Designing a minibinder against CcmA

The target is CcmA, the cytochrome c biogenesis heme-transporting ATPase from Gilvimarinus.

Target sequence: MSEPLLTLENLSCERDGRTLFSGVHYTCNRGTLLQIVGFNGAGKTTLLHTLAGLLPASSGTVLWRGQPAHRQRQAFYQELLYLGHQVPVKPQLSVRENLLWLGALNPPATEAAIAEALAEVDLAGFEDSPSYALSAGQKRRVLLAQLYLSRATLWILDEPFTAIDKAGVQKLEAAMACHAAKGGVVLFTSHQPLAMAEFSILDLSAYQTPQEFADA

Starting binder: SEILKTLREQAKIFARAKDELKYDPFLRTFLEKFASNIEKYTGIELKSYSNEGYKEFIKLALKYFEENQ

Here is the predicted structure of the unmutated complex.
Amino acid sequence: MSEPLLTLENLSCERDGRTLFSGVHYTCNRGTLLQIVGFNGAGKTTLLHTLAGLLPASSGTVLWRGQPAHRQRQAFYQELLYLGHQVPVKPQLSVRENLLWLGALNPPATEAAIAEALAEVDLAGFEDSPSYALSAGQKRRVLLAQLYLSRATLWILDEPFTAIDKAGVQKLEAAMACHAAKGGVVLFTSHQPLAMAEFSILDLSAYQTPQEFADA
Amino acid sequence: SEILKTLREQAKIFARAKDELKYDPFLRTFLEKFASNIEKYTGIELKSYSNEGYKEFIKLALKYFEENQ
Repeated sequence: MSEPLLTLENLSCERDGRTLFSGVHYTCNRGTLLQIVGFNGAGKTTLLHTLAGLLPASSGTVLWRGQPAHRQRQAFYQELLYLGHQVPVKPQLSVRENLLWLGALNPPATEAAIAEALAEVDLAGFEDSPSYALSAGQKRRVLLAQLYLSRATLWILDEPFTAIDKAGVQKLEAAMACHAAKGGVVLFTSHQPLAMAEFSILDLSAYQTPQEFADA
Repeated sequence: SEILKTLREQAKIFARAKDELKYDPFLRTFLEKFASNIEKYTGIELKSYSNEGYKEFIKLALKYFEENQ
């Protein structure tokens, strides 16, 4: 039997008192690569924040390894990498300092690991560069270097392909596929078509509550 | 020892960053990991996710690292 890692049980979420989606059931086993789809405003980011434990669900439960995630927050967060679409690189810090500031602590990032991660995102040699000197695309690549430093089982990636070139997209897709192949779980959103052949889709449009049944 | 050295550097960086924590979900996930590790290796617990609670937590952690070099 496949081992479920992340389970959504009857999950419903609201924003500003309005239900965005309701009754979501989904099980992510080891090796799941899952795209969350839906129109803008369907609740994609709200779902990702709820799965990351940053917002409460209005009803239902998020299970991690068969137990409610909210009852095991420290253990859950040790296995979670959440990357949002914003780039929180601090301009006054060097590239190395930003990676250490953002980095996972089990185990701590070594100098060699930092160098290898930067090479993967085409920033080899930038360790001691001040981050204010980086382009927007380079700052995005500093954030993405975390994927190569992390030992988190669960990756939640909110629009991770934004502001990177085609070669960078291909590398990121490969990293996501590799993580899933090693038994991890990847949940992501994207506005662009993907070249990856093997991923699942959760369409939030299927879980929308009808606003009205008749013309009003 | 390498873990404690890393935790000390992270605490210094968090103190320098002076971030607003309450609305940044990305920073919140890293704070949860950091707080868990600080508690594991020092016994110091983050008691409140307010800006004041965070500032006090970082102050205590830095004091611990100064006293336990």

All structures and binding effects described here are computed predictions, not measurements.

What does F34G do to the starting binder? Predicted affinity is lower, so the start remains the parent, meaning the best design so far. F34, in binder helix 2, has no lasting target contact, and the glycine cannot be placed reliably. Losing a large hydrophobic side chain and loosening the backbone may destabilize the binder itself.

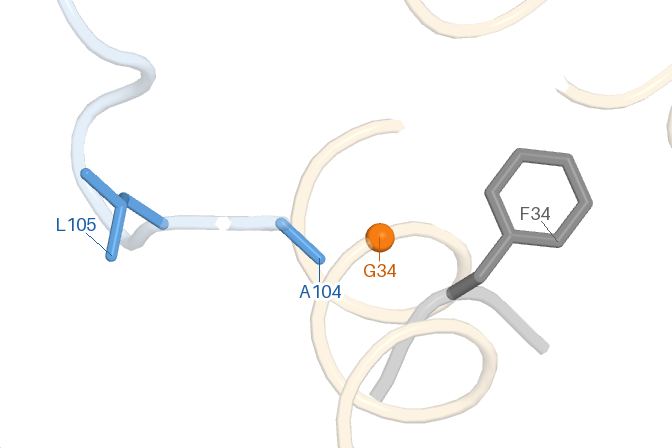
F34G, with the old side chain gray, the new residue orange, and target residues A104 and L105 blue. Throughout, dashed lines are the polar contacts of just the one model drawn; the text goes by what most predictions agree on, which may be fewer bonds.

How does A17Y fare? The modelled interface improves, and this candidate becomes the parent. The alanine in helix 1 makes no steady contact, whereas tyrosine reaches the target's loop residues K90 and L93, probably covering their nonpolar portions with its ring. Binder D24 also gains a salt bridge to K90.

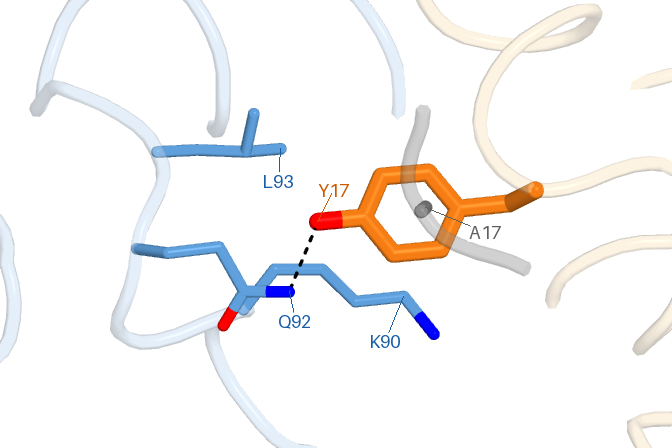
A17Y beside target K90, Q92 and L93.

What about I13L, one turn away? It is expected to hurt. Leucine retains isoleucine's contacts with target E97, L100 and W101 and adds L93, while binder D24 loses its salt bridge. Side-chain shape may matter more here than touching another residue.

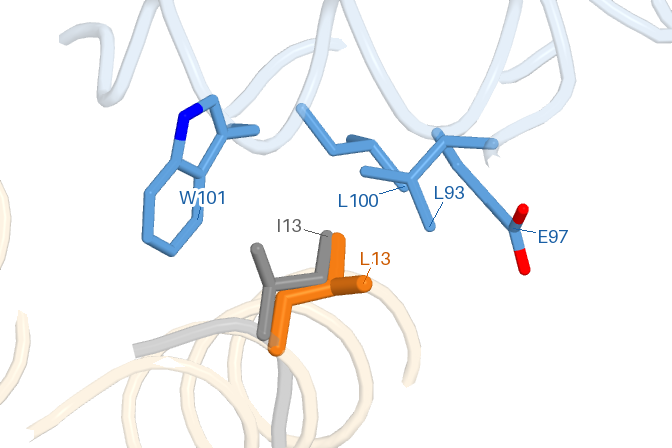
I13L with target L93, E97, L100 and W101.

Does R16K, in the same helix, make a difference? Predicted affinity is lower. Both positive side chains only graze target L93, so the cost may be indirect: binder D24 loses its salt bridge, and binder F30 its packing against target W101.

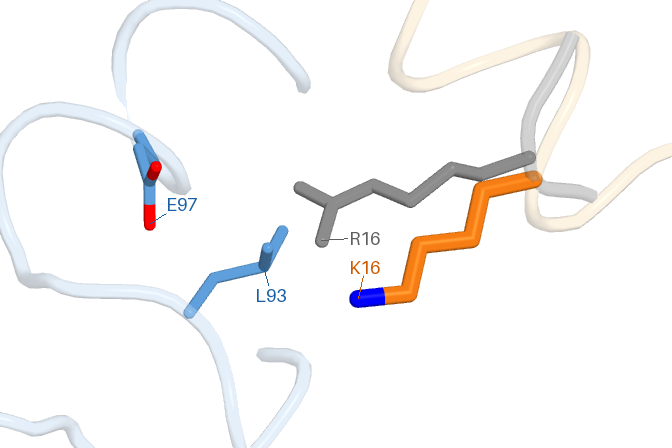
R16K near target L93 and E97.

What follows from P25V+Y49A? The modelled interface deteriorates. In helix 2, valine rests against target H49 and L54, where proline only brushed L54. In a binder loop, however, alanine gives up tyrosine's packing against target R73 and hydrogen bond to Q74. That loss could outweigh the gain, though neither substitution is tested alone.

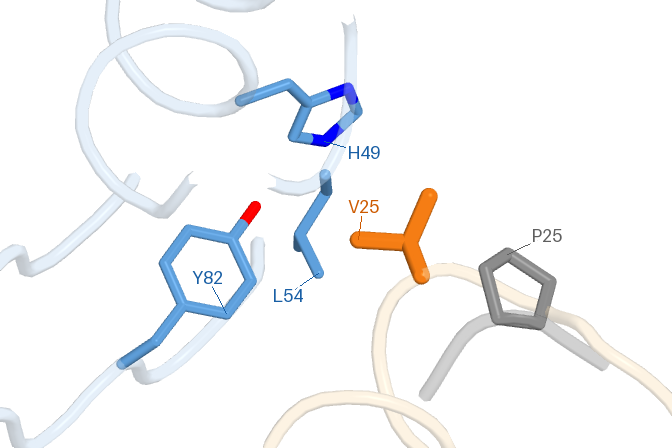
P25V beside target H49, L54 and Y82.

How does the target receive L27W? This substitution is expected to hurt. Either helix 2 side chain lies against target W101, so the larger ring finds no new partner, and binder D24 loses its salt bridge. The extra bulk may disturb its neighbours.

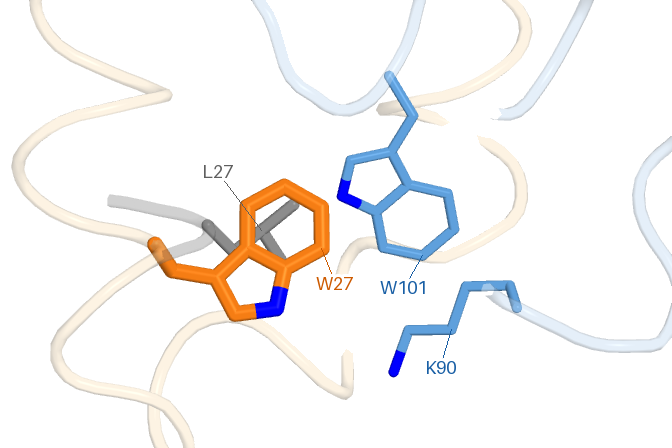
L27W with target K90 and W101.

Where does P25T+E32Y lead? To lower predicted affinity. Threonine, like proline, hardly reaches target L54. Tyrosine keeps glutamate's contact with target Y77 but replaces the salt bridge to R73 with packing, and binder F30 leaves target W101. Either substitution could be responsible.

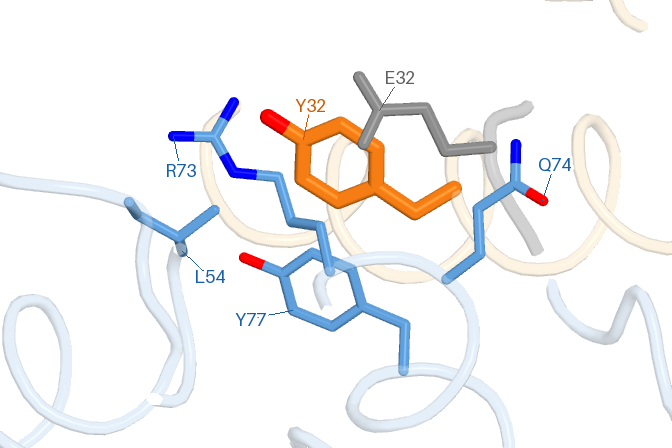
E32Y among target L54, R73, Q74 and Y77.

What happens with F30Q+E32R? The modelled interface improves greatly, and both helix 2 substitutions join the parent. Where phenylalanine leaned on target W101 and L102, glutamine hydrogen-bonds to both backbones while still touching W101. Arginine gives up the salt bridge to target R73, stays against Y77, and bonds to Q74 through its own backbone. Satisfying the target's polar backbone groups is a plausible source of the gain, but the credit belongs to the pair.

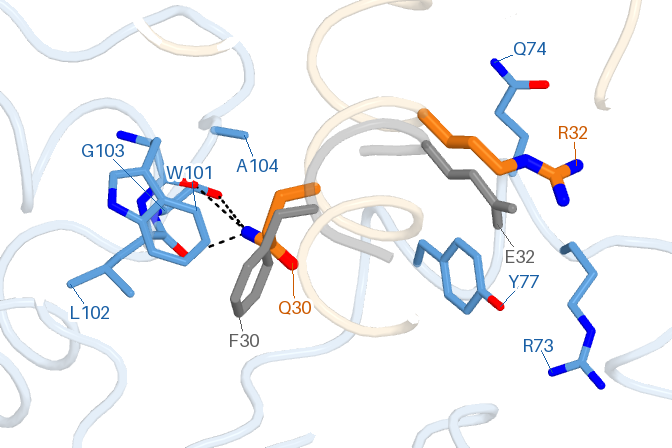
F30Q+E32R with target R73, Q74, Y77, W101 and L102.

And K5N+T29Y? Predicted affinity is much lower. Asparagine removes the salt bridge from helix 1 to target E111. In helix 2, tyrosine trades threonine's contact with target Y77 for L54 and Y82, including a hydrogen bond to the Y82 backbone. The missing charge, an awkwardly rigid ring, or both may be at fault.

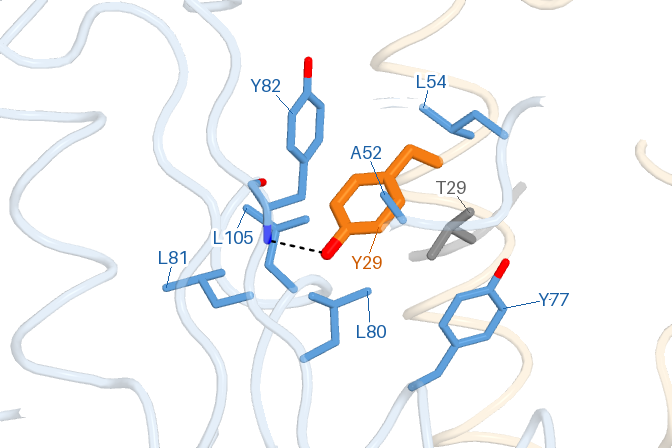
T29Y among target A52, L54, Y77, L80 and Y82.

What is the effect of E20W? Predicted affinity is about the same, and the parent is kept. The helix 1 glutamate forms a salt bridge with target K90, while tryptophan finds no stable partner. That bridge appears dispensable, as can happen when water competes for the charges.

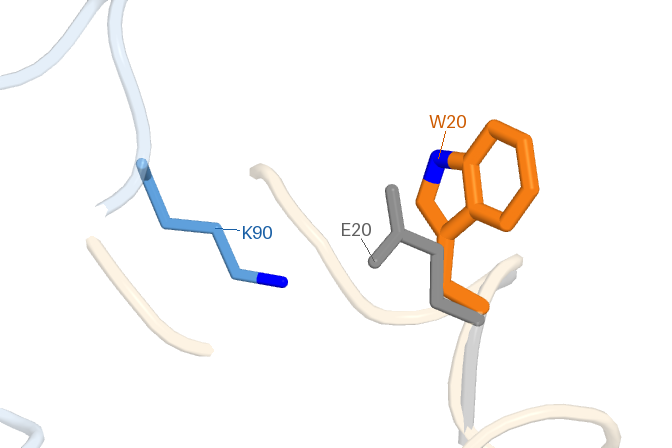
E20W near target K90.

How does I13W compare with the parent? It is expected to hurt badly. Of isoleucine's target partners, E97, L100 and W101, tryptophan keeps only W101. The binder shifts, and its E2 and I3 lose contacts with the target loop spanning P108 to E111. The ring is probably too large for this site.

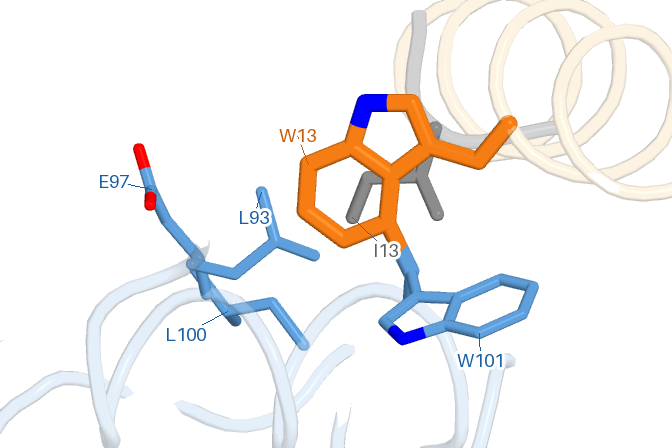
I13W with target L93, E97, L100 and W101.

What does Y41K bring? The modelled interface deteriorates sharply. This tyrosine, late in helix 2, only skims target P107 and P108, and lysine makes no lasting contact. Binder F26 also loses target L54, but such small changes hardly explain the result. The tyrosine may support the binder's fold.

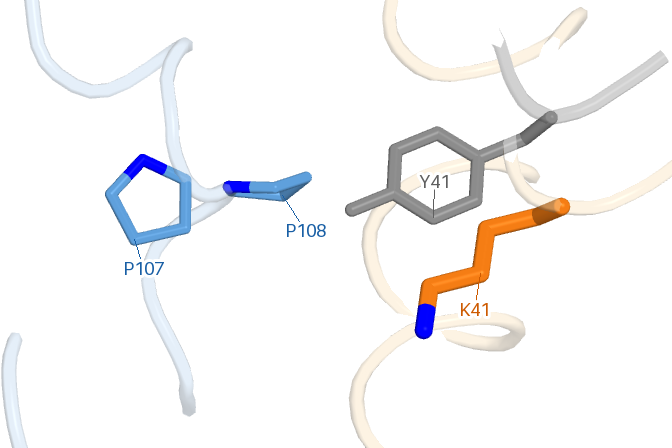
Y41K near target P107 and P108.

What comes of R32P? Predicted affinity is far lower. Proline still touches target Y77, but the backbone hydrogen bond to Q74 disappears, as does binder K5's salt bridge. Lacking an amide hydrogen, proline probably distorts helix 2.

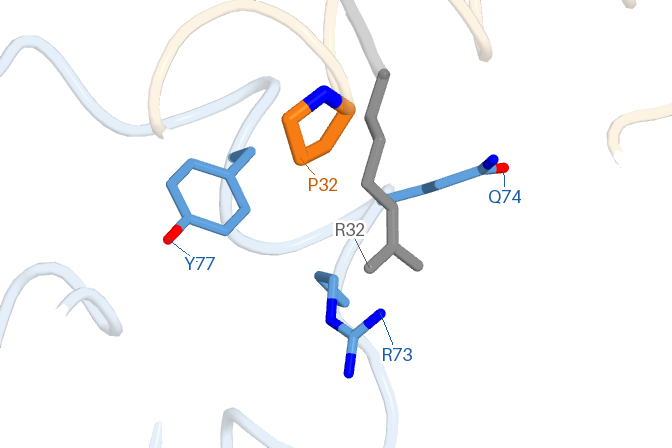
R32P beside target R73, Q74 and Y77.

How does E20D+K33L perform? The pair is expected to hurt. The shorter aspartate scarcely reaches target K90, and leucine keeps lysine's packing against target Y77 and A104 but cannot hydrogen-bond to the L80 backbone. Because E20W sheds the K90 bridge harmlessly, suspicion leans toward K33L, although this candidate does not isolate it.

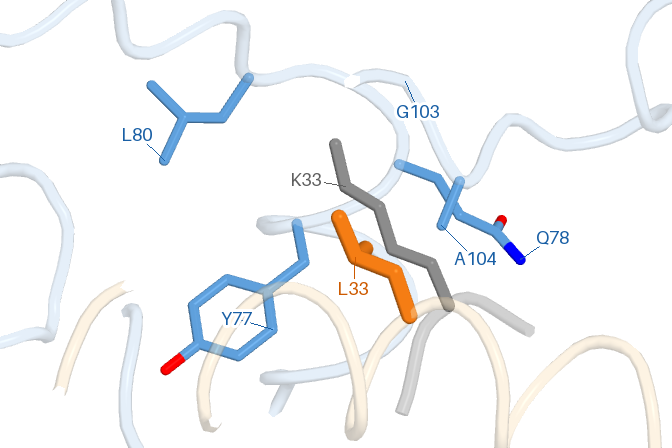
K33L with target Y77, Q78, L80 and A104.

What about D24Y, in the loop between binder helices 1 and 2? The modelled interface deteriorates. In this parent, aspartate only grazes target K90. Tyrosine settles against target P88 and W101, but binder F26 loses its contacts with target L54 and W101, and binder K5 its salt bridge. The new ring may compete with F26 for room.

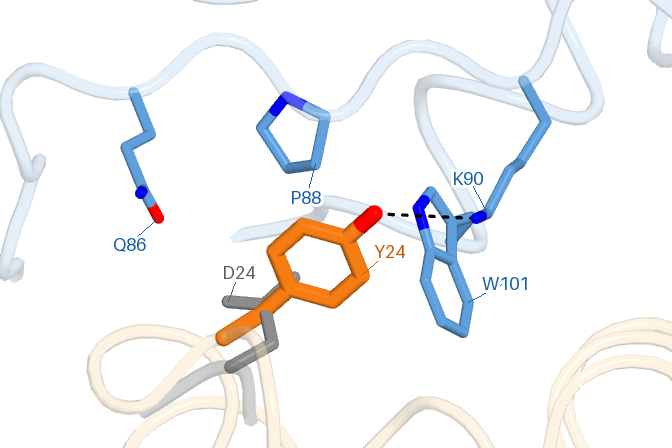
D24Y near target Q86, P88, K90 and W101, with the old binder overlaid on the new pose.

Where does T29M take the design? Predicted affinity is higher, making this candidate the parent. Threonine touches only target Y77, whereas methionine also reaches A52, L54 and L80. Its flexible, nonpolar chain probably adapts to this hydrophobic patch in a way the earlier tyrosine might not. Binder R32 and S36 also gain contacts with target Q74 and Q78, respectively.

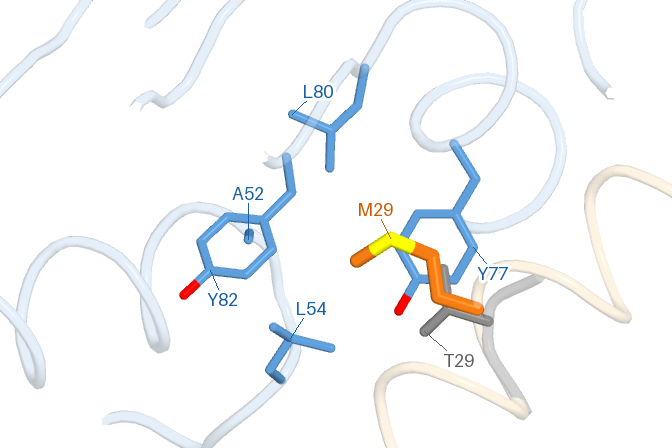
T29M among target A52, L54, Y77, L80 and Y82.

What does Q10M+K33M do? Predicted affinity is essentially unchanged, so the parent stays. Binder position 10 loses hydrogen bonds to the backbones of target L100 and A104 but packs against L100 and P108. Position 33 loses its bonds to target Q78 and L80 but packs against Y77 and Q78. Nonpolar contact may compensate, or the substitutions may offset each other.

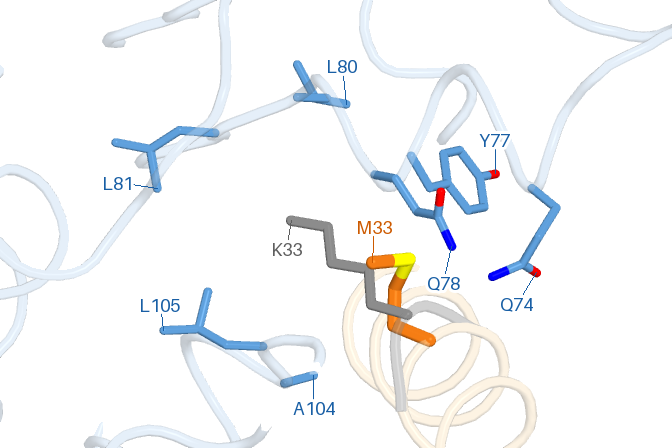
K33M with target Y77, Q78, L80 and L105.

The best design overall carries A17Y+T29M+F30Q+E32R, and its predicted affinity is far higher than that of the start.

Final binder: SEILKTLREQAKIFARYKDELKYDPFLRMQLRKFASNIEKYTGIELKSYSNEGYKEFIKLALKYFEENQ

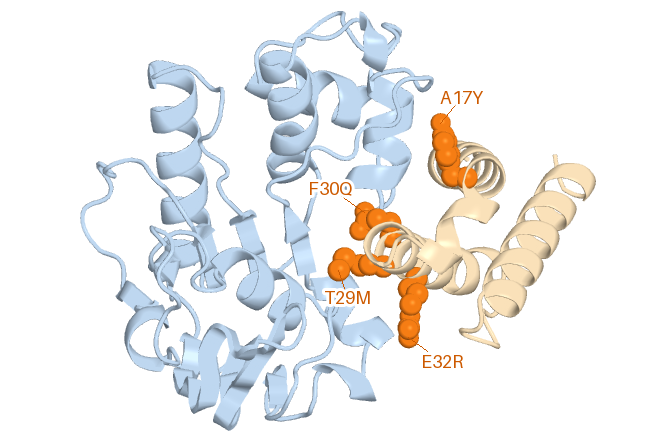
The final complex, with the target pale blue, the binder pale orange, and side chains that differ from the start as orange spheres.

What, then, does this target want? On binder helix 1, the predictions favor isoleucine at 13, against target E97, L100 and W101, and tyrosine at 17, against target K90 and L93. On helix 2, they favor leucine at 27 beside target W101, room for binder F26, and a flexible hydrophobic side chain at 29 for the patch around target L54 and Y77. They strongly favor glutamine at 30 together with arginine at 32, which hydrogen-bond to the target's W101 and L102 backbones and to its Q74, respectively. Binder position 20 tolerates tryptophan, and positions 10 and 33 accept methionine as a pair.

The predictions argue against tryptophan at binder positions 13 and 27, tyrosine at 24, lysine at 16 and proline at 32. They also favor keeping binder F34 and Y41, which hardly meet the target but may hold the binder in shape.